Design review of a minibinder against chemotaxis protein CheE

The binder covered a largely helical face of CheE, a chemotaxis protein from Alphaproteobacteria, together with an adjoining loop. This surface mixed aromatic and aliphatic side chains with charged ones. All structures and binding effects described here came from computation, and none was measured.

The target sequence, possibly a single domain, was: MSEARVYTVRNRISEALLSRDGPTADRLVSDADAQVAGLATRIGAFVTERVAILTAFAEQPEEALFGGCRTIAEPAMNIAEVAEAAGLDAVGAVARGICVMIDGLISQGIWHTDALRLHLRALTLVHDQAGQPAALTIVEELRTLRRSLGFTE

The starting 90-residue binder was: MSASDLTEEELLKIIEKIHKKLKENKDKVPEGFMKRFEEAFEKVKEKGEDADPEDIRQLRIMAVATEENGMTIEDFGFLHKLRKKLKKKS

Co-folded model of the target and the binder:
Amino acid sequence: MSEARVYTVRNRISEALLSRDGPTADRLVSDADAQVAGLATRIGAFVTERVAILTAFAEQPEEALFGGCRTIAEPAMNIAEVAEAAGLDAVGAVARGICVMIDGLISQGIWHTDALRLHLRALTLVHDQAGQPAALTIVEELRTLRRSLGFTE
Amino acid sequence: MSASDLTEEELLKIIEKIHKKLKENKDKVPEGFMKRFEEAFEKVKEKGEDADPEDIRQLRIMAVATEENGMTIEDFGFLHKLRKKLKKKS
């Protein structure tokens, strides 16, 4: 039987803090840190898997790249939706930018293959450089590129 | 067969078929897409051998994007959902 996870999580924490059969305060803090680290690792793996999918598209001929726009946009939006929770803000920003690119290119019927490919390649680079200042510069350069094409975010 | 292998005549025949399908579903097709599609198509028909290579490239990509690799009228619905998610985060 599946139950509401929000209710379960709150009850576990409250009971552990007040229960005598529960761990000490230091152990509860350590257990909570371990659970957070486990979630971040699972989200990181989720993101890494999707970055690999998008990296493979980056090298496809332009016809396959644009013919596959839905297959590109779905993992990109998935990354954008979860990346903040894993501390991957720059990765999420580039992934959101890929979605903005796909929406703009198709809605306007304009195929700037080099610009889309640059975003896909930048996603891999920013993912490899997570947390480094160079990643933020790449994010800003891509945002400027999208503005020059007339795309809003 | 990739769009880069099509002659201009073969491309235009495919584009005519796509144009009919887009018009039959114009309420689902982004206005900008339709406008650009029709502009490029008309320019290539009018200019023939003098057609701008960029217009021909755009038509080849549109033909592949709508016919061979799964871009369908339903995929324009996906783009609507994508745009909604993007605007909610701004």

Binder helix 3 lay against target Glu62, Phe66 and Trp111, helix 2 met the region around target Ile106, and helix 4 ran from target Arg70 past Met77 to Arg96. Each mutant was made from the current lead and compared with it.

The first mutant combined p.Thr66Phe, at a helix 3 position with no steady target contact, and p.Arg83Lys in helix 4. Arg83 had formed a salt bridge with target Asp103 and a hydrogen bond to target Ser107. With both applied, predicted binding went up, and this mutant became the current lead. Lys83 kept the salt bridge but lost the hydrogen bond, suggesting that the charge mattered more. The new phenylalanine made no steady contact, although binder Met62 now reached target Phe66. Neither substitution could be credited alone.

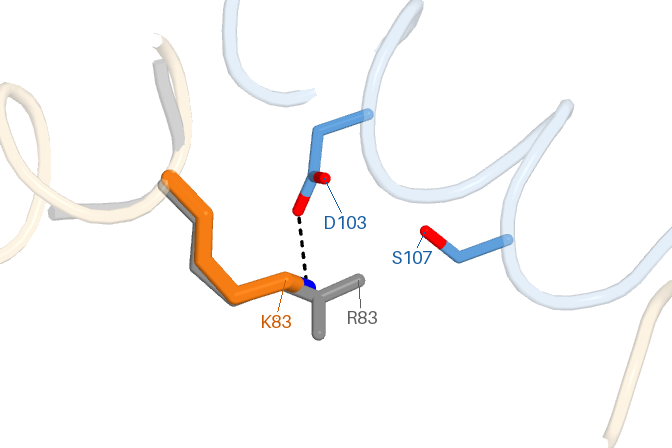
The p.Arg83Lys site with target Asp103 and Ser107, showing the old side chain in gray, the new one in orange and target residues in blue. These views use one predicted model apiece and draw its polar contacts as dashes; the discussion ignores those that don't recur across predictions.

The next mutant carried p.Ser4Lys, p.Ile61Tyr and p.Lys89Arg. Ile61 in helix 3 had rested against target Glu62, Glu63 and Phe66. Of the two loop residues, Ser4 had no steady contact and Lys89 grazed target Arg96. What the set produced was much weaker predicted binding, and it was dropped. Tyr61 added a hydrogen bond to target Glu62 and contact with Trp111, but binder Phe33 and Met71 lost target Phe66. The larger ring may have displaced its neighbors, while Arg89 put positive charge close to target Arg96.

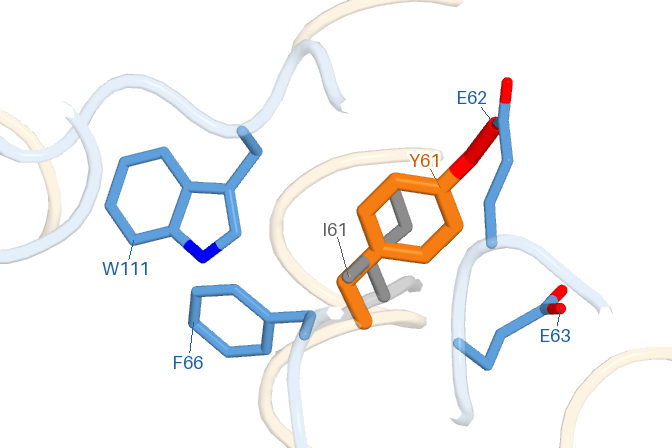
The p.Ile61Tyr site with target Glu62, Glu63, Phe66 and Trp111.

The substitution p.Leu86Ala shortened a helix 4 residue that had packed against target Arg96, Cys99 and Val100. This mutant's computed affinity was lower than the lead's, so the lead stayed. Ala86 only brushed those residues, and the backbone hydrogen bond to Arg96 disappeared. Lost nonpolar packing probably explained the cost in this background.

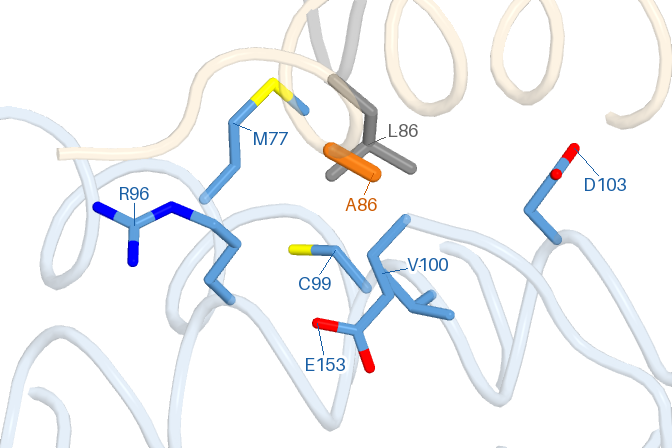
The p.Leu86Ala site with target Met77, Arg96, Cys99, Val100, Asp103 and Glu153.

Next came p.Pro30Val, p.Phe33Tyr and p.Phe76Asp. Loop residue Pro30 had touched target Ser107. Phe33 in helix 2 had contacted target Phe66, Ile106 and Gly109, and Phe76 in helix 4 also lay on Ile106. Predicted binding fell steeply, and the mutant was discarded. It could not be placed reliably on the target, so its contacts were unknown. A carboxylate beside nonpolar Ile106 was one plausible liability.

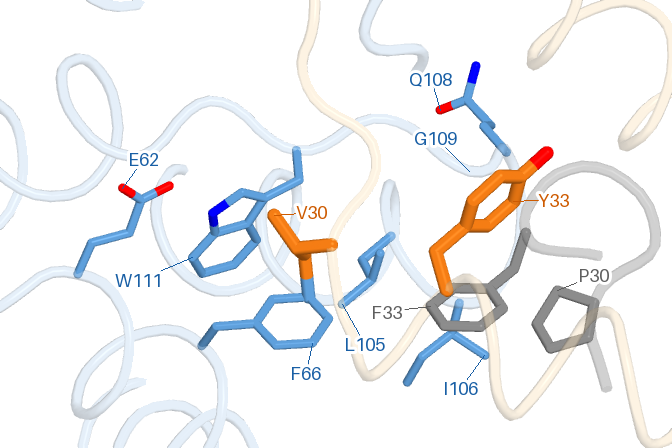
The p.Phe33Tyr and p.Pro30Val sites with target Glu62, Phe66, Ile106, Gly109 and Trp111.

Another mutant joined p.Arg57Tyr, p.Phe78Leu and p.Ser90Asp. Arg57 in helix 3 had paired with target Glu62 and hydrogen-bonded to the backbone of target Trp111. Phe78 in helix 4 had covered target Arg70, Ala73 and Glu74, while Ser90 skimmed target Arg96. The result was far weaker modelled binding, leaving the lead unchanged. No trustworthy binding arrangement emerged, but removing both a positive charge and a broad ring could have undermined separate parts of the interface.

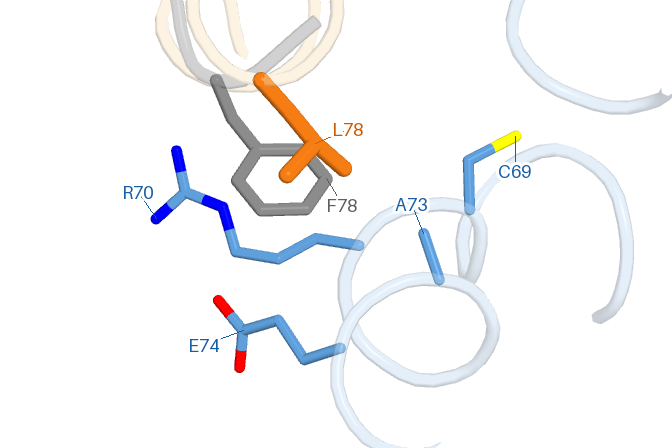
The p.Phe78Leu site with target Cys69, Arg70, Ala73 and Glu74.

The pair p.Arg36Pro and p.Leu82Gln altered a helix 2 residue touching target Gly109 and a helix 4 residue touching target Met77 and Cys99. Predicted affinity was about the same as that of the lead, which was retained. Pro36 still met Gly109, and Gln82 kept Met77 while adding packing and a hydrogen bond to the backbone of target Ala73. Glutamine, unbranched near the backbone like leucine, apparently fitted despite its polarity.

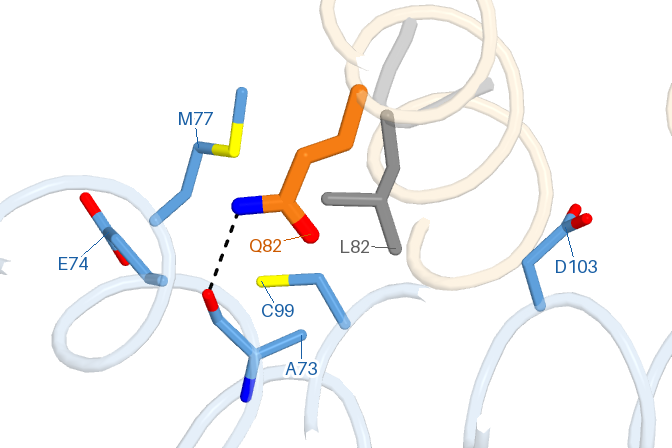
The p.Leu82Gln site with target Ala73, Glu74, Met77, Cys99 and Asp103.

The substitution p.Ile15Ala trimmed a helix 1 residue with no steady target contact. When it was applied, computed binding rose, making this mutant the current lead. Ala15 also stayed off the target, but binder Asn69, Met71 and Asp75 gained contacts with target Glu63, Ile106 and Cys69, respectively. The binder's helices may have settled differently, though no direct contact explained the gain.

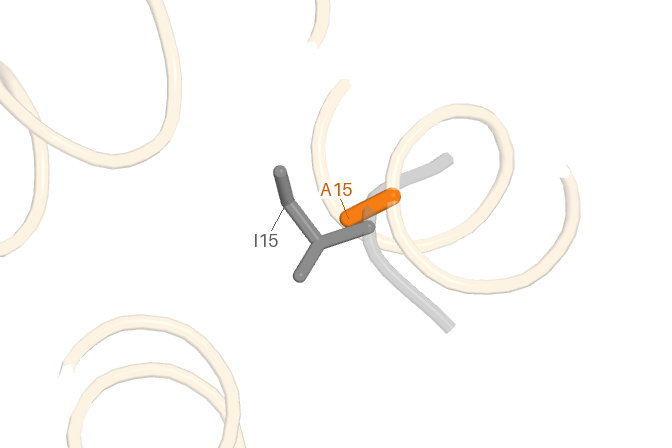
The p.Ile15Ala site, with no target residue close enough to draw.

Then p.Gly32Thr, p.Ile61Trp and p.Phe76Trp were tried together. Gly32 in helix 2 had lightly touched target Ser107 through Gly109, Ile61 had sat on target Glu62, Phe66 and Trp111, and Phe76 on target Ile106. They produced much weaker predicted binding and were not kept. Thr32 met target Gln108 and Trp61 reached target Leu105 and Ile106, but binder Phe33 lost Ile106 and Trp76 hardly touched it. As with tyrosine, a large ring at position 61 may have crowded out existing packing.

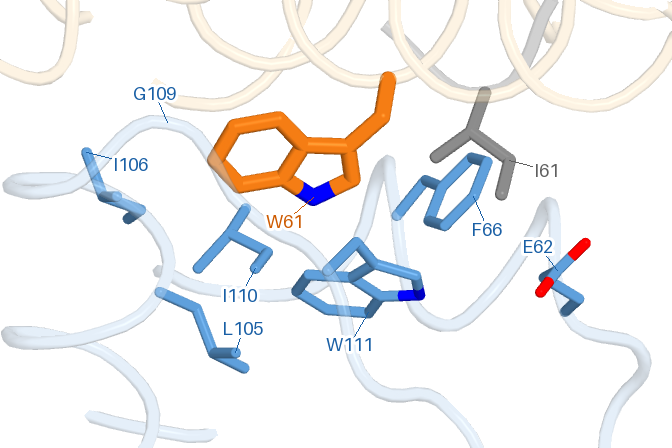
The p.Ile61Trp site with target Glu62, Phe66, Leu105, Ile106, Gly109 and Trp111.

The following mutant held p.Met1Phe, p.Met71Leu and p.Phe78Asn. Met1 had no steady contact, loop residue Met71 had spanned target Phe66, Gly67 and Ile106, and Phe78 had covered target Arg70, Ala73 and Glu74. Modelled affinity was far below the lead's, and the mutant was set aside. Leu71 retained only Phe66, Asn78 scarcely reached Arg70, and binder Phe33 and Arg57 lost their hydrogen bonds to the target. Both interface replacements seemed too short to preserve the packing.

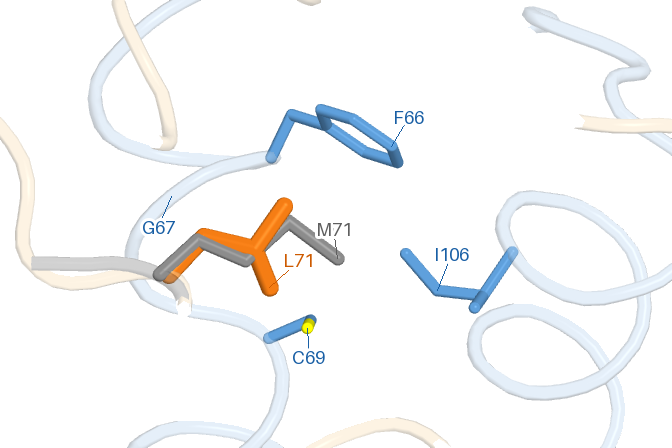
The p.Met71Leu site with target Phe66, Gly67, Cys69 and Ile106.

In p.Gly32Pro, p.Arg36Lys and p.Leu79Arg, the original residues had respectively grazed target Ser107 through Gly109, touched target Gly109 and Ile110, and packed from helix 4 against target Ile106. With these applied, predicted binding went down, and the lead stood. Pro32 met target Gln108 and Lys36 kept only Gly109. Arg79 still touched Ile106, but binder Met71 no longer did. A charge in this nonpolar cluster may have been unfavorable.

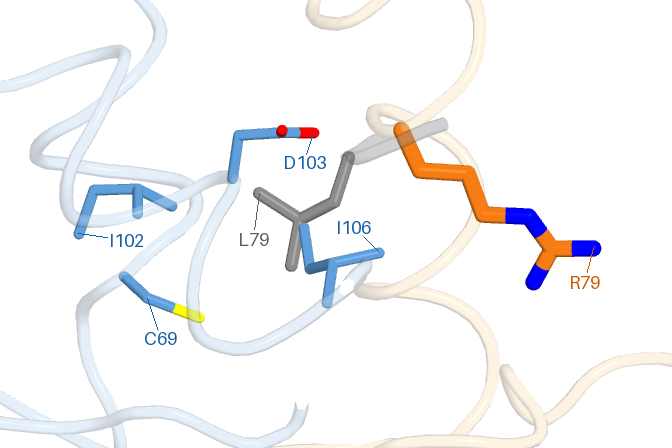
The p.Leu79Arg site with target Cys69, Ile102, Asp103 and Ile106.

The substitutions p.Pro30Gly and p.Lys85Arg replaced the proline on target Ser107 and a helix 4 lysine that touched target Met77 and paired with Glu81. They yielded far weaker computed binding and were not carried forward. Arg85 preserved both interactions. Gly30, however, lost Ser107, the backbone hydrogen bond of binder Phe33 moved from target Ser107 to Ile106, and binder Arg57 and Ile61 lost their contacts with target Trp111. A more flexible binder loop was the likelier cause, although it was not tested alone.

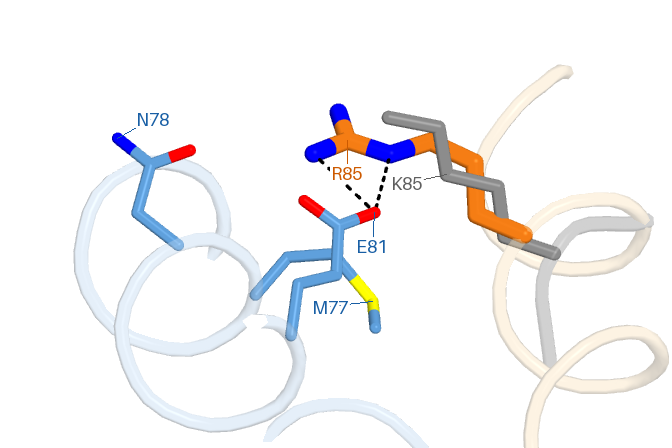
The p.Lys85Arg site with target Met77, Asn78 and Glu81.

Another set comprised p.Asp55Ala, p.His80Tyr and p.Leu86Ala. Neither Asp55 in helix 3 nor His80 in helix 4 had steady target contacts, whereas Leu86 lay on target Arg96, Cys99 and Val100. Predicted affinity was higher, and this mutant became the current lead. Tyr80 made a backbone hydrogen bond with target Asp103, binder Leu79 gained target Cys69 and Asp103, and Ala86 held on to Arg96. Since p.Leu86Ala alone had lowered predicted binding, its companions or the inherited Ala15 may have compensated by reseating helix 4.

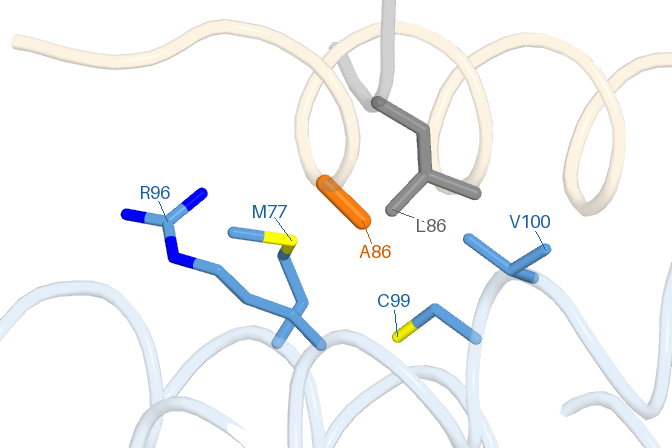
The p.Leu86Ala site with target Met77, Arg96, Cys99 and Val100.

The substitution p.Leu82Val changed a residue that now rested on target Ala73 and Met77. Modelled binding dropped sharply, so the lead was kept. Val82 left Ala73 and met target Cys99, Ile102 and Asp103, while binder Phe33 and Gln58 lost target Trp111. Unlike leucine or glutamine, valine is short and branches next to the backbone, which may have shifted helix 4 and disturbed distant contacts.

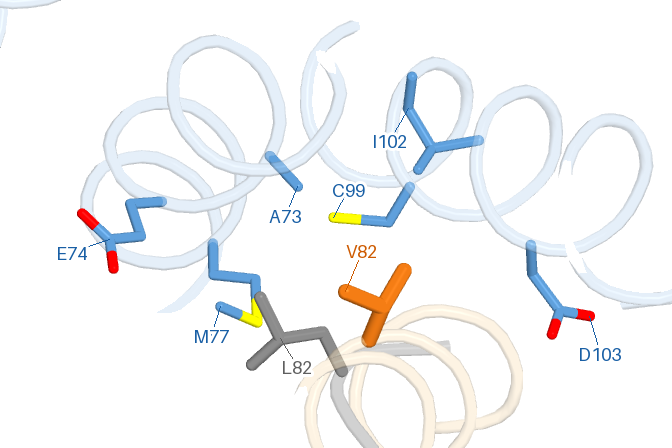
The p.Leu82Val site with target Ala73, Glu74, Met77, Cys99, Ile102 and Asp103.

Next were p.Ala3Ile, p.Phe33Met and p.Phe78Val. Ala3 had no steady contact. Phe33 had touched target Ile106 and Trp111 and shared a backbone hydrogen bond with Ser107, and Phe78 had lain on target Arg70 and Glu74. The combination gave much weaker predicted binding and was discarded. Met33 kept only Ile106 and Val78 only Arg70, suggesting that neither replaced the breadth of an aromatic ring.

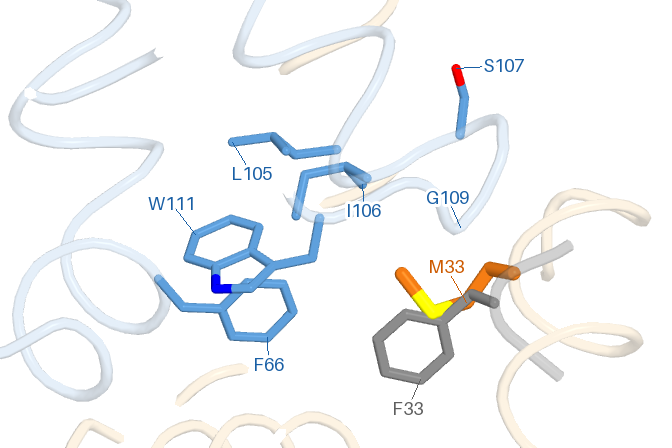
The p.Phe33Met site with target Phe66, Leu105, Ile106, Ser107, Gly109 and Trp111.

The mutant with p.Phe33Val, p.Arg36Glu and p.Phe78Leu replaced the same two rings and the arginine beside target Gly109. Its computed affinity was far lower than that of the lead, which remained in place. Its position on the target was too uncertain to assign contacts. Losing both rings was again a plausible cause, though the charge reversal could have contributed.

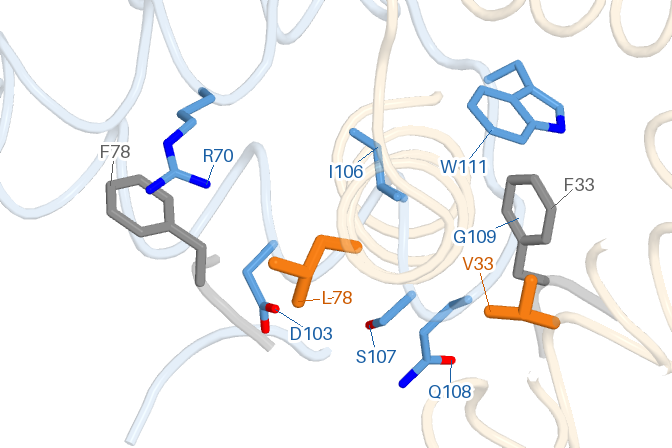
The p.Phe78Leu and p.Phe33Val sites, overlaid on the lead's pose, with target Arg70, Asp103, Ile106, Ser107, Gly109 and Trp111.

The best design overall carried p.Ile15Ala, p.Asp55Ala, p.Thr66Phe, p.His80Tyr, p.Arg83Lys and p.Leu86Ala. It was predicted to bind far better than the starting binder, with a confidently modelled interface.

Its sequence was: MSASDLTEEELLKIAEKIHKKLKENKDKVPEGFMKRFEEAFEKVKEKGEDADPEAIRQLRIMAVAFEENGMTIEDFGFLYKLKKKAKKKS

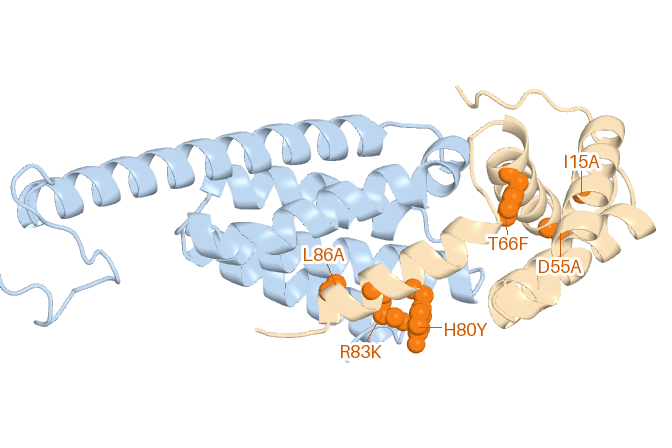
The whole final complex, with the target in pale blue, the binder in pale orange and side chains that differ from the start as orange spheres.

The predictions favored a nonpolar center over target Phe66, Ile106 and Trp111, supplied by binder Phe33, Ile61, Met71, Phe76 and Leu79, with rigid Pro30 alongside. Along helix 4 they favored Phe78 over target Arg70 and Glu74, and leucine or possibly glutamine at position 82 against target Met77. Complementary charges bordered this packing: binder Arg57, Arg60, Lys83 and Lys85 paired with target Glu62, Glu63, Asp103 and Glu81, respectively, and binder Asp75 with target Arg70. The best position 86 residue seemed to depend on its surroundings, and positions off the interface, such as 15, were worth varying.

The predictions argued most directly against valine at binder position 82. They also disfavored large rings at 61, replacing Pro30, Phe33 or Phe78, and charges at 76 or 79, although that evidence came only from mutants with several substitutions.